Our target was tubulin-specific chaperone A from Mucoromycota, a small protein that helps tubulin fold. Its site was a helical surface, where lysines, arginines and glutamates surrounded small hydrophobic patches.

The target sequence was: MSLRDLKIKTGVVVRLSKEEKSYHKEVEDQEKRIEKLAANGADSAVLNKEKEVLEESQRMIPDVQKRLKGAYEELRNLVNQKNPSWIGTKELTEAEKTLENVGSEIGAQNQK

The starting antibody Fv was: VH: QITLKESGPTLVKPTQTLTLTCTFSGFSSSTDDFDDSWIRQPPGKALEWLASILYNGRKYYNPSLKSRLTVTKDTSKNQVVLTMTNMDPVDTATYYCARINIYYEEYWGQGTLVTVSS VL: DIQMTQSPSSLSTSVGDRVTITCRASQDIDDNLAWYQQKPGKAPKLLIYDADNLQSGVASRFSGSGSGTDFTFTISSLQPEDVATYFCQQTYSRRSTFGQGTKLEIK

This is the structural model for those sequences.
Amino acid sequence: MSLRDLKIKTGVVVRLSKEEKSYHKEVEDQEKRIEKLAANGADSAVLNKEKEVLEESQRMIPDVQKRLKGAYEELRNLVNQKNPSWIGTKELTEAEKTLENVGSEIGAQNQK
Amino acid sequence: QITLKESGPTLVKPTQTLTLTCTFSGFSSSTDDFDDSWIRQPPGKALEWLASILYNGRKYYNPSLKSRLTVTKDTSKNQVVLTMTNMDPVDTATYYCARINIYYEEYWGQGTLVTVSS
Amino acid sequence: DIQMTQSPSSLSTSVGDRVTITCRASQDIDDNLAWYQQKPGKAPKLLIYDADNLQSGVASRFSGSGSGTDFTFTISSLQPEDVATYFCQQTYSRRSTFGQGTKLEIK
Repeated sequence: MSLRDLKIKTGVVVRLSKEEKSYHKEVEDQEKRIEKLAANGADSAVLNKEKEVLEESQRMIPDVQKRLKGAYEELRNLVNQKNPSWIGTKELTEAEKTLENVGSEIGAQNQK
Repeated sequence: QITLKESGPTLVKPTQTLTLTCTFSGFSSSTDDFDDSWIRQPPGKALEWLASILYNGRKYYNPSLKSRLTVTKDTSKNQVVLTMTNMDPVDTATYYCARINIYYEEYWGQGTLVTVSS
Repeated sequence: DIQMTQSPSSLSTSVGDRVTITCRASQDIDDNLAWYQQKPGKAPKLLIYDADNLQSGVASRFSGSGSGTDFTFTISSLQPEDVATYFCQQTYSRRSTFGQGTKLEIK
């Protein structure tokens, strides 16, 4: 496994972590939007369309969480090889930071 | 290396539909992790994001322009296409395409000025 | 929609000076903020992603900091080639938005 492979695997974890947070935000924002429209008397056609958007975003969360967990484990396995040629590289430092940050995030999701 | 080139009309009339194509060059076969975006900049003004098509095919549009925009991607041609309906003089801007890979390496086209006037 | 308020709108200073530009988000965006440099007639160039990560190939005099709603971009020692307009961008939402920009000039 090369230093480039380490950088690639780190980037995938970071990207998926932010994607997962983004879908949670999309769900939260869409819920608030539907609530406001309902309080303002929007008709059922409008509300049903907005609920379809909400459901689409909601379905993305379990999918991205599965991908994130897989990518995280792959990166963790790579770092645990303890390749001596990576010692002191910024790529290894970034991978370790990413595992620490995302590892606690994944653990929190599993509690729910 | 990797280059992006916007192509399409530089002058359109009000109410017409604008179609812009972004063509990617110099990129190898490992392109499946790119998110592609269209951004515009009116002369002397701020950047405005228009639309994105993500690596997983999911599309996002600027809410204030959503009904006017369509983005599509043809990976076999290395192209992303933006369609914007009902053009108005206020839509005069430089239009950029950009893409970002899984390492947060970002690439921009040089932009194309689209003027909307009678 | 997440509003990005950038200040100052313009700045004129001397070579070697420390430059500070700020960006405020209308809501908490965690660390999801990017900084761009745009020279006249050119496409924007990404300098900093996720608030404080320096992009590959970007000079070390550029830095970013902040989280939540308040973010700062710093040039530690201004060079002549740094004359440009600088923009922040929130990357928290895929429906991204940019600050209005800061035009940086040399006295």

Every structure here was predicted, and every verdict on binding was computed from those structures rather than measured. Numbering ran sequentially along each chain. I'll mark antibody residues VH or VL, so unmarked residues belong to the target.

The first mutant was VH I102→F + VL N32→S + VL Y92→F. The isoleucine had rested on V12 and R15, the asparagine had hydrogen-bonded to K18, and the tyrosine had leaned on K25. This mutant was predicted to bind more weakly. VL F92 kept K25, but the other new residues only brushed the target, and VH D35 lost its salt bridge to R15. No single substitution could be blamed.

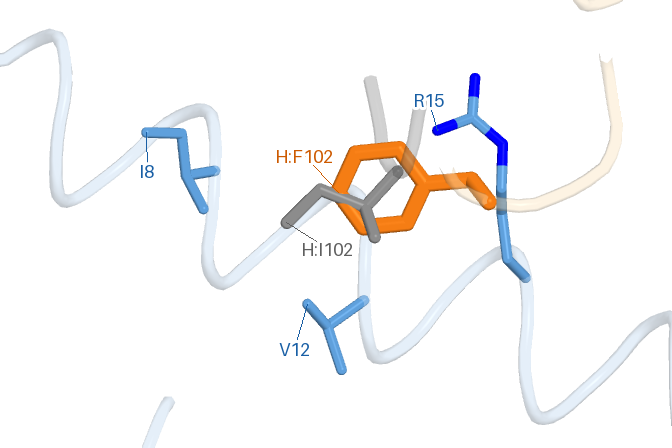
VH I102→F is shown near I8, V12 and R15, with the old side chain gray, the new one orange and target residues blue. These views use one predicted model apiece and draw its polar contacts as dashes; the description keeps to bonds found in a majority of the models.

In VH F34→E + VL N32→W, the old residues had grazed R15 and hydrogen-bonded to K18, respectively. Predicted binding hardly moved. The glutamate found no partner, while the tryptophan lay against K18 and S22, perhaps offsetting a lost salt bridge between VL R94 and E26.

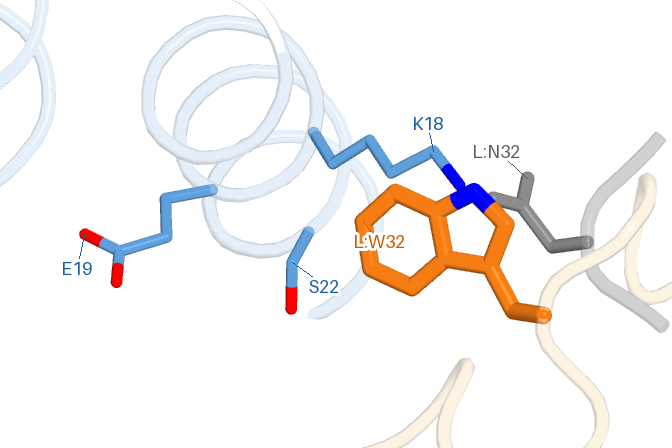
VL N32→W appears beside K18, E19 and S22.

Next came VH Y60→H + VL R94→Y. The tyrosine had hydrogen-bonded to E26, and the arginine had paired with E19 and E26 while touching S22 and Y23. The predicted effect was neutral. Neither replacement held a steady contact, so the contacts did not explain this tolerance.

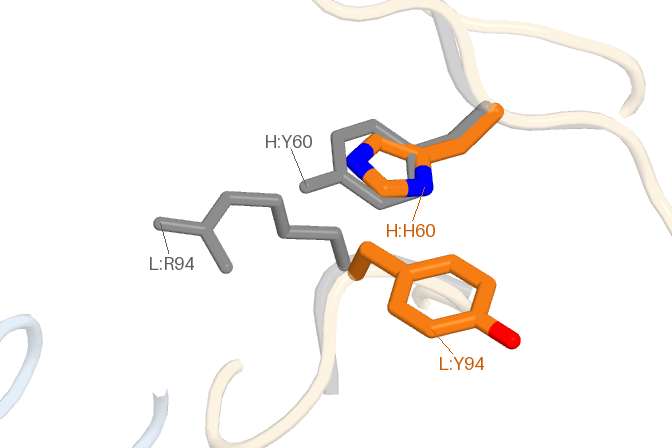
VL R94→Y + VH Y60→H is shown with the old binder laid onto the new pose.

VL Y92→S + VL R94→K replaced the ring against K25 and that same arginine. Again, predicted binding stayed about level. The serine only skimmed S22, and the lysine S22 and E26, suggesting that the original contacts had brought little net benefit.

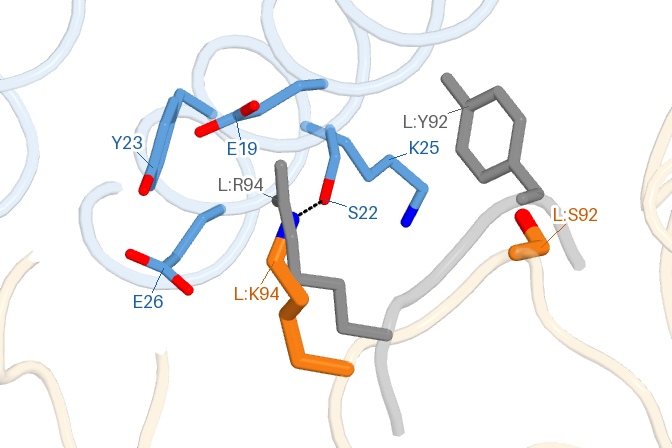
VL R94→K + VL Y92→S is drawn with E19, S22, Y23, K25 and E26.

With VH D35→A + VH N56→F, the residues replaced were the aspartate paired with R15 and an asparagine lightly touching E19, Y23 and M60. The pair was predicted to impair binding. The phenylalanine reached M60 and D63, but the alanine made no steady contact, the pose shifted, and VH Y55 let go of E19. Lost polar pairing may have outweighed the new packing.

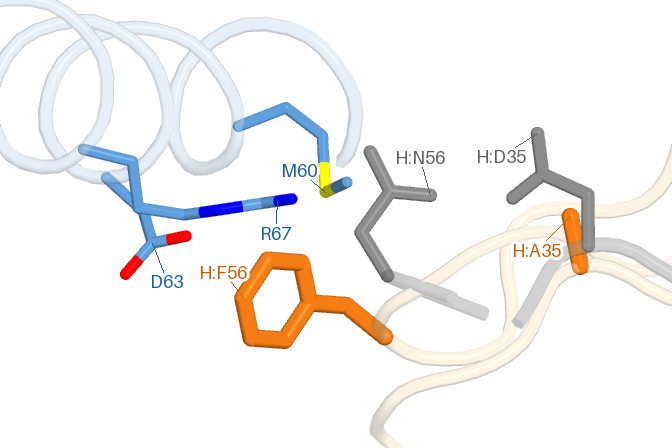
VH N56→F + VH D35→A appears with M60, D63 and R67, the old binder overlaid on the new pose.

VL N32→I alone replaced a hydrogen-bonding partner of K18. Binding was predicted to be much the same. The isoleucine had no lasting contact, and the shifted pose separated VH D35 from R15 and VH Y55 from E19, so those losses were evidently not always costly.

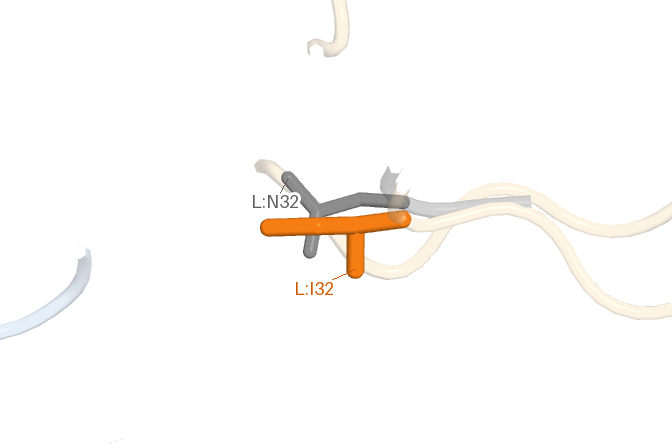
VL N32→I is shown with the old binder superimposed on the new pose.

Another lone substitution, VL D50→Q, changed an aspartate salt-bridged to K18. Its predicted effect was negative. The glutamine merely grazed V14, and VL N32 also lost its bond to K18. That lysine probably favored a carboxylate here over a neutral amide.

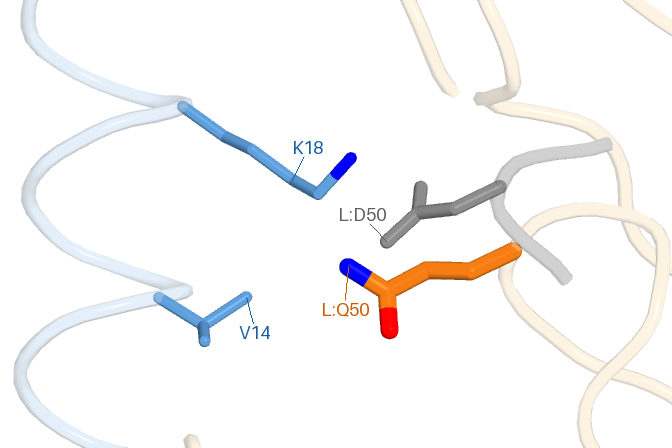
VL D50→Q is drawn with V14 and K18.

In VL D30→E + VL N32→D + VL R94→K, the aspartate had lacked a steady partner, the asparagine had met K18, and the arginine had reached E19, S22, Y23 and E26. The prediction was essentially unchanged. VL D32 formed a salt bridge to K18, which VL E30 brushed, while VL K94 kept only the S22 hydrogen bond. Gains and losses may have cancelled.

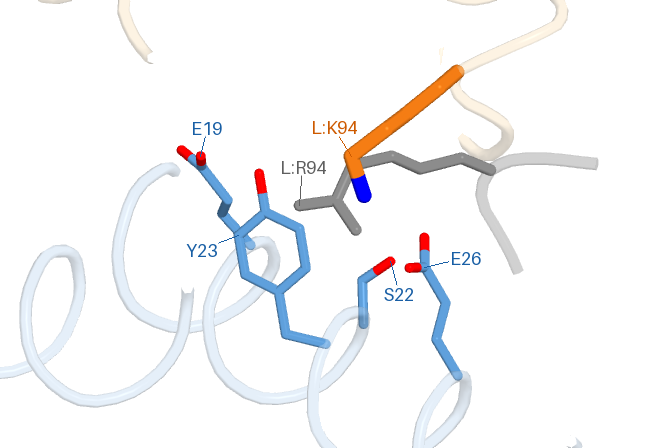
VL R94→K appears among E19, S22, Y23 and E26.

VH Y60→L + VL N32→D + VL Y92→N altered partners of E26, K18 and K25, respectively. No real difference in binding was predicted, leaving the starting design as the running best. The pose moved, and of the new residues only VL D32 engaged, pairing with K18 as VL D50 let go. One salt bridge seemed simply to replace another.

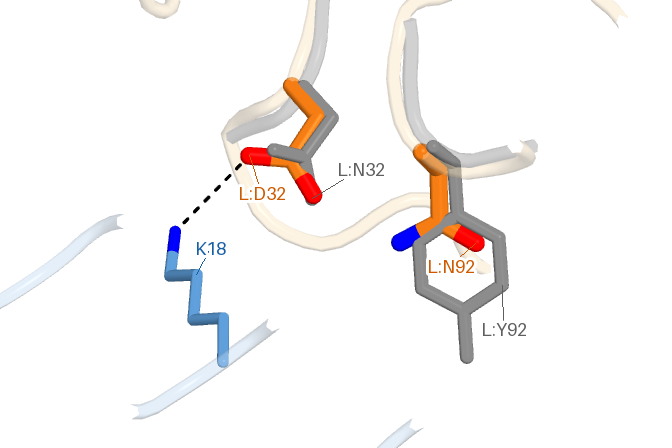
VL N32→D + VL Y92→N is shown near K18, with the old binder laid onto the new pose.

Then came VH D33→E + VH I102→Q + VL N32→D. The aspartate had made a backbone hydrogen bond with R15, the isoleucine had covered V12 and R15, and the asparagine had bonded to K18. This mutant was predicted to bind more tightly and became the running best. VH E33 kept the backbone bond despite nearing the like-charged E74, VH Q102 settled on G11 and V14, and VL D32 only skimmed K18. The pose shifted, bringing VH I2 to R4, VH F27 to I8 and VH D32 to R67, which may explain the gain.

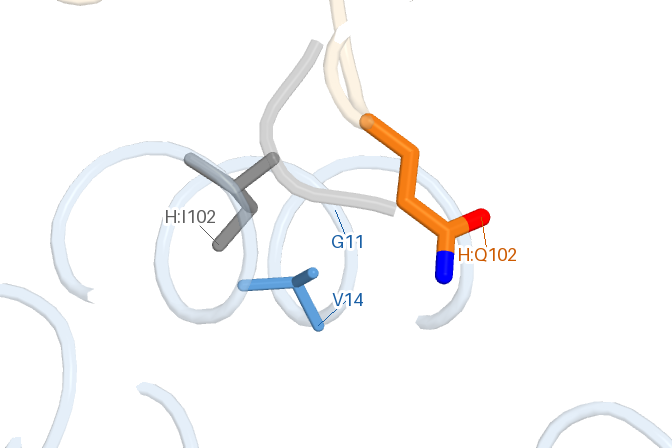
VH I102→Q appears with G11 and V14, the old binder overlaid on the new pose.

On that background, VL R94→F replaced the arginine then touching S22 and Y23 and paired with E26. It was predicted to boost binding and was carried forward. The ring lay across E19, S22, Y23 and E26. This acidic patch apparently suited a well-seated hydrophobic ring, which can cover both a tyrosine and the carbon stems of glutamates.

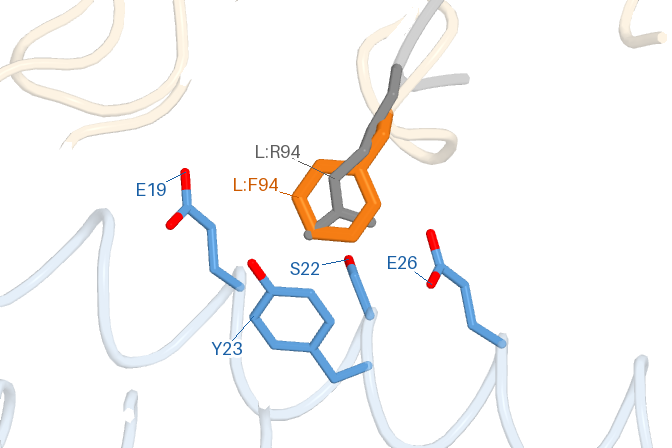
VL R94→F is drawn with E19, S22, Y23 and E26.

VL Y92→F removed the hydroxyl from the ring resting on K25. Predicted binding held steady, and the tyrosine stayed. Phenylalanine touched K25 too, so the hydroxyl probably mattered little.

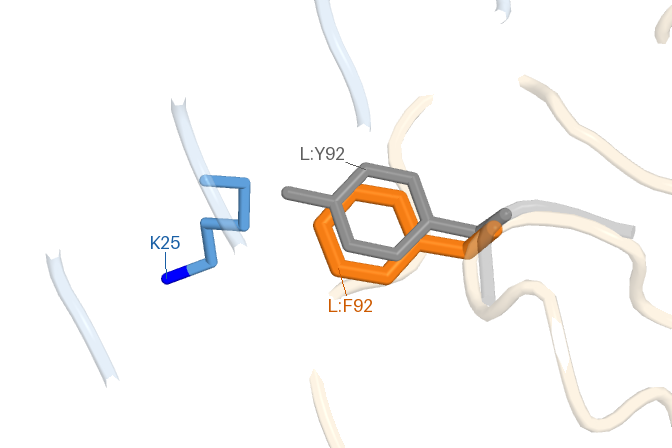
VL Y92→F is shown beside K25.

In VH Q102→F + VL D32→S, the glutamine had sat on G11 and V14, and the aspartate had by then paired with K18. The predicted effect was positive, making this the running best. The phenylalanine covered V12 and R15, the serine hydrogen-bonded to K18, and a shift in pose returned VH Y55 to R15 and E19. Both new residues had appeared in the first mutant, with the opposite outcome, so their value likely depended on the surrounding sequence.

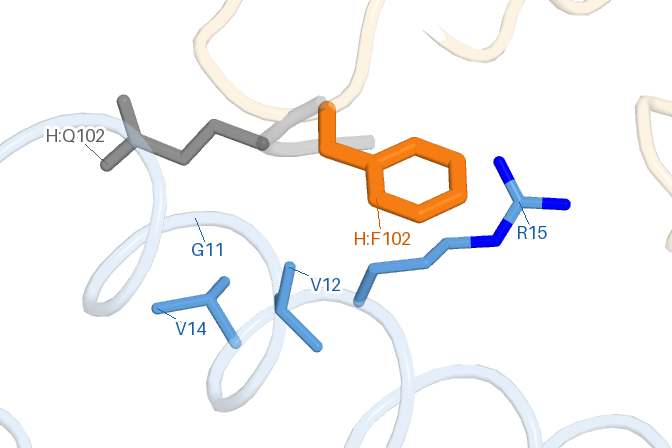
VH Q102→F appears with G11, V12, V14 and R15.

VH Y103→S + VL F94→T exchanged one ring lying on R4, K7 and I8 and another on E19, S22 and Y23. Together they were predicted to diminish binding sharply. The serine still touched K7 and I8 but lost R4, and the threonine made no steady contact. Small side chains presumably could not cover the same surface.

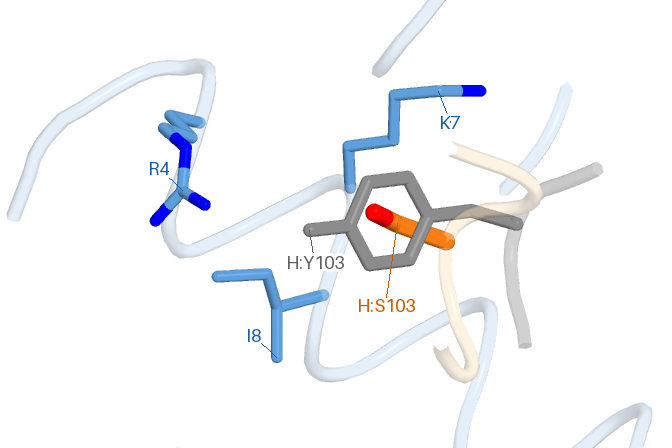
VH Y103→S is drawn with R4, K7 and I8.

VH F102→A + VL F94→K replaced the ring over V12 and R15 and the one over E19, S22 and Y23. This mutant was predicted to bind far more weakly. The alanine still touched V12 and R15, but the lysine only grazed its patch, and VH D35 lost R15. Reduced packing was the likely cost, though neither substitution was tested alone.

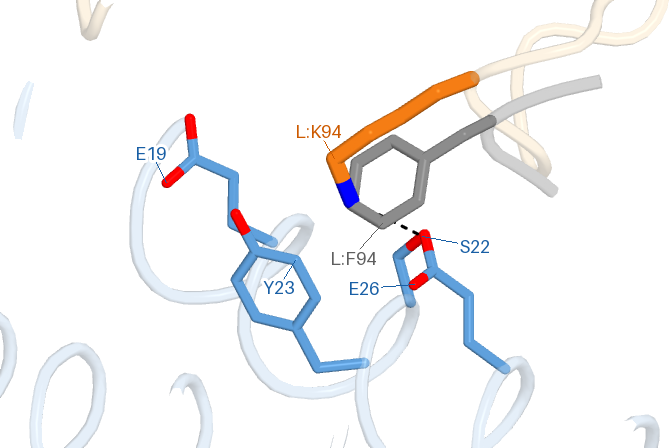
VL F94→K is shown with E19, S22, Y23 and E26.

The best design overall carried VH D33→E + VH I102→F + VL N32→S + VL R94→F. It was predicted to bind far more tightly than the start, with a confidently modelled interface.

Its sequence was: VH: QITLKESGPTLVKPTQTLTLTCTFSGFSSSTDEFDDSWIRQPPGKALEWLASILYNGRKYYNPSLKSRLTVTKDTSKNQVVLTMTNMDPVDTATYYCARINFYYEEYWGQGTLVTVSS VL: DIQMTQSPSSLSTSVGDRVTITCRASQDIDDSLAWYQQKPGKAPKLLIYDADNLQSGVASRFSGSGSGTDFTFTISSLQPEDVATYFCQQTYSFRSTFGQGTKLEIK

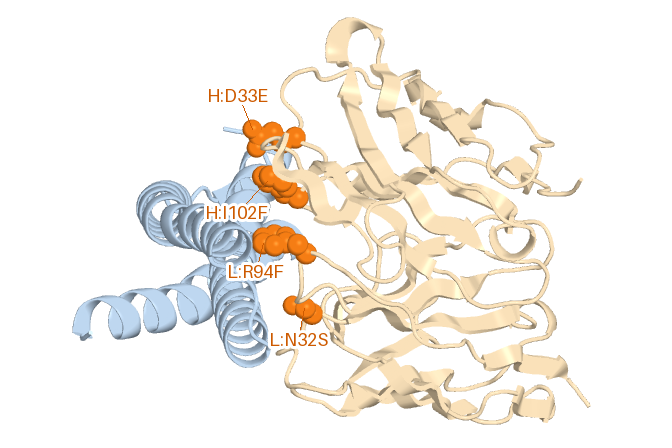
The whole complex shows the target in pale blue, the binder in pale orange, and side chains that differ from the start as orange spheres.

So what did this target want? The predictions favored aromatic rings against its helices: phenylalanine at VL 94 over E19, S22 and Y23, phenylalanine at VH 102 over V12 and R15, and tyrosine at VH 103 along R4, K7 and I8. Only the first had its benefit isolated. Around those rings, they favored acids facing basic residues, with VL D50 at K18 and, less certainly, VH D35 at R15. VH Y55 and VH R58 met E19 and E26 but were never varied, while VL 32, VL 92 and VH 60 tolerated several side chains.

The predictions argued against neutralizing VL D50 or trading pairs of those central rings for small or flexible residues. Even on this highly charged surface, they preferred a well-placed phenylalanine at VL 94 to a salt-bridging arginine.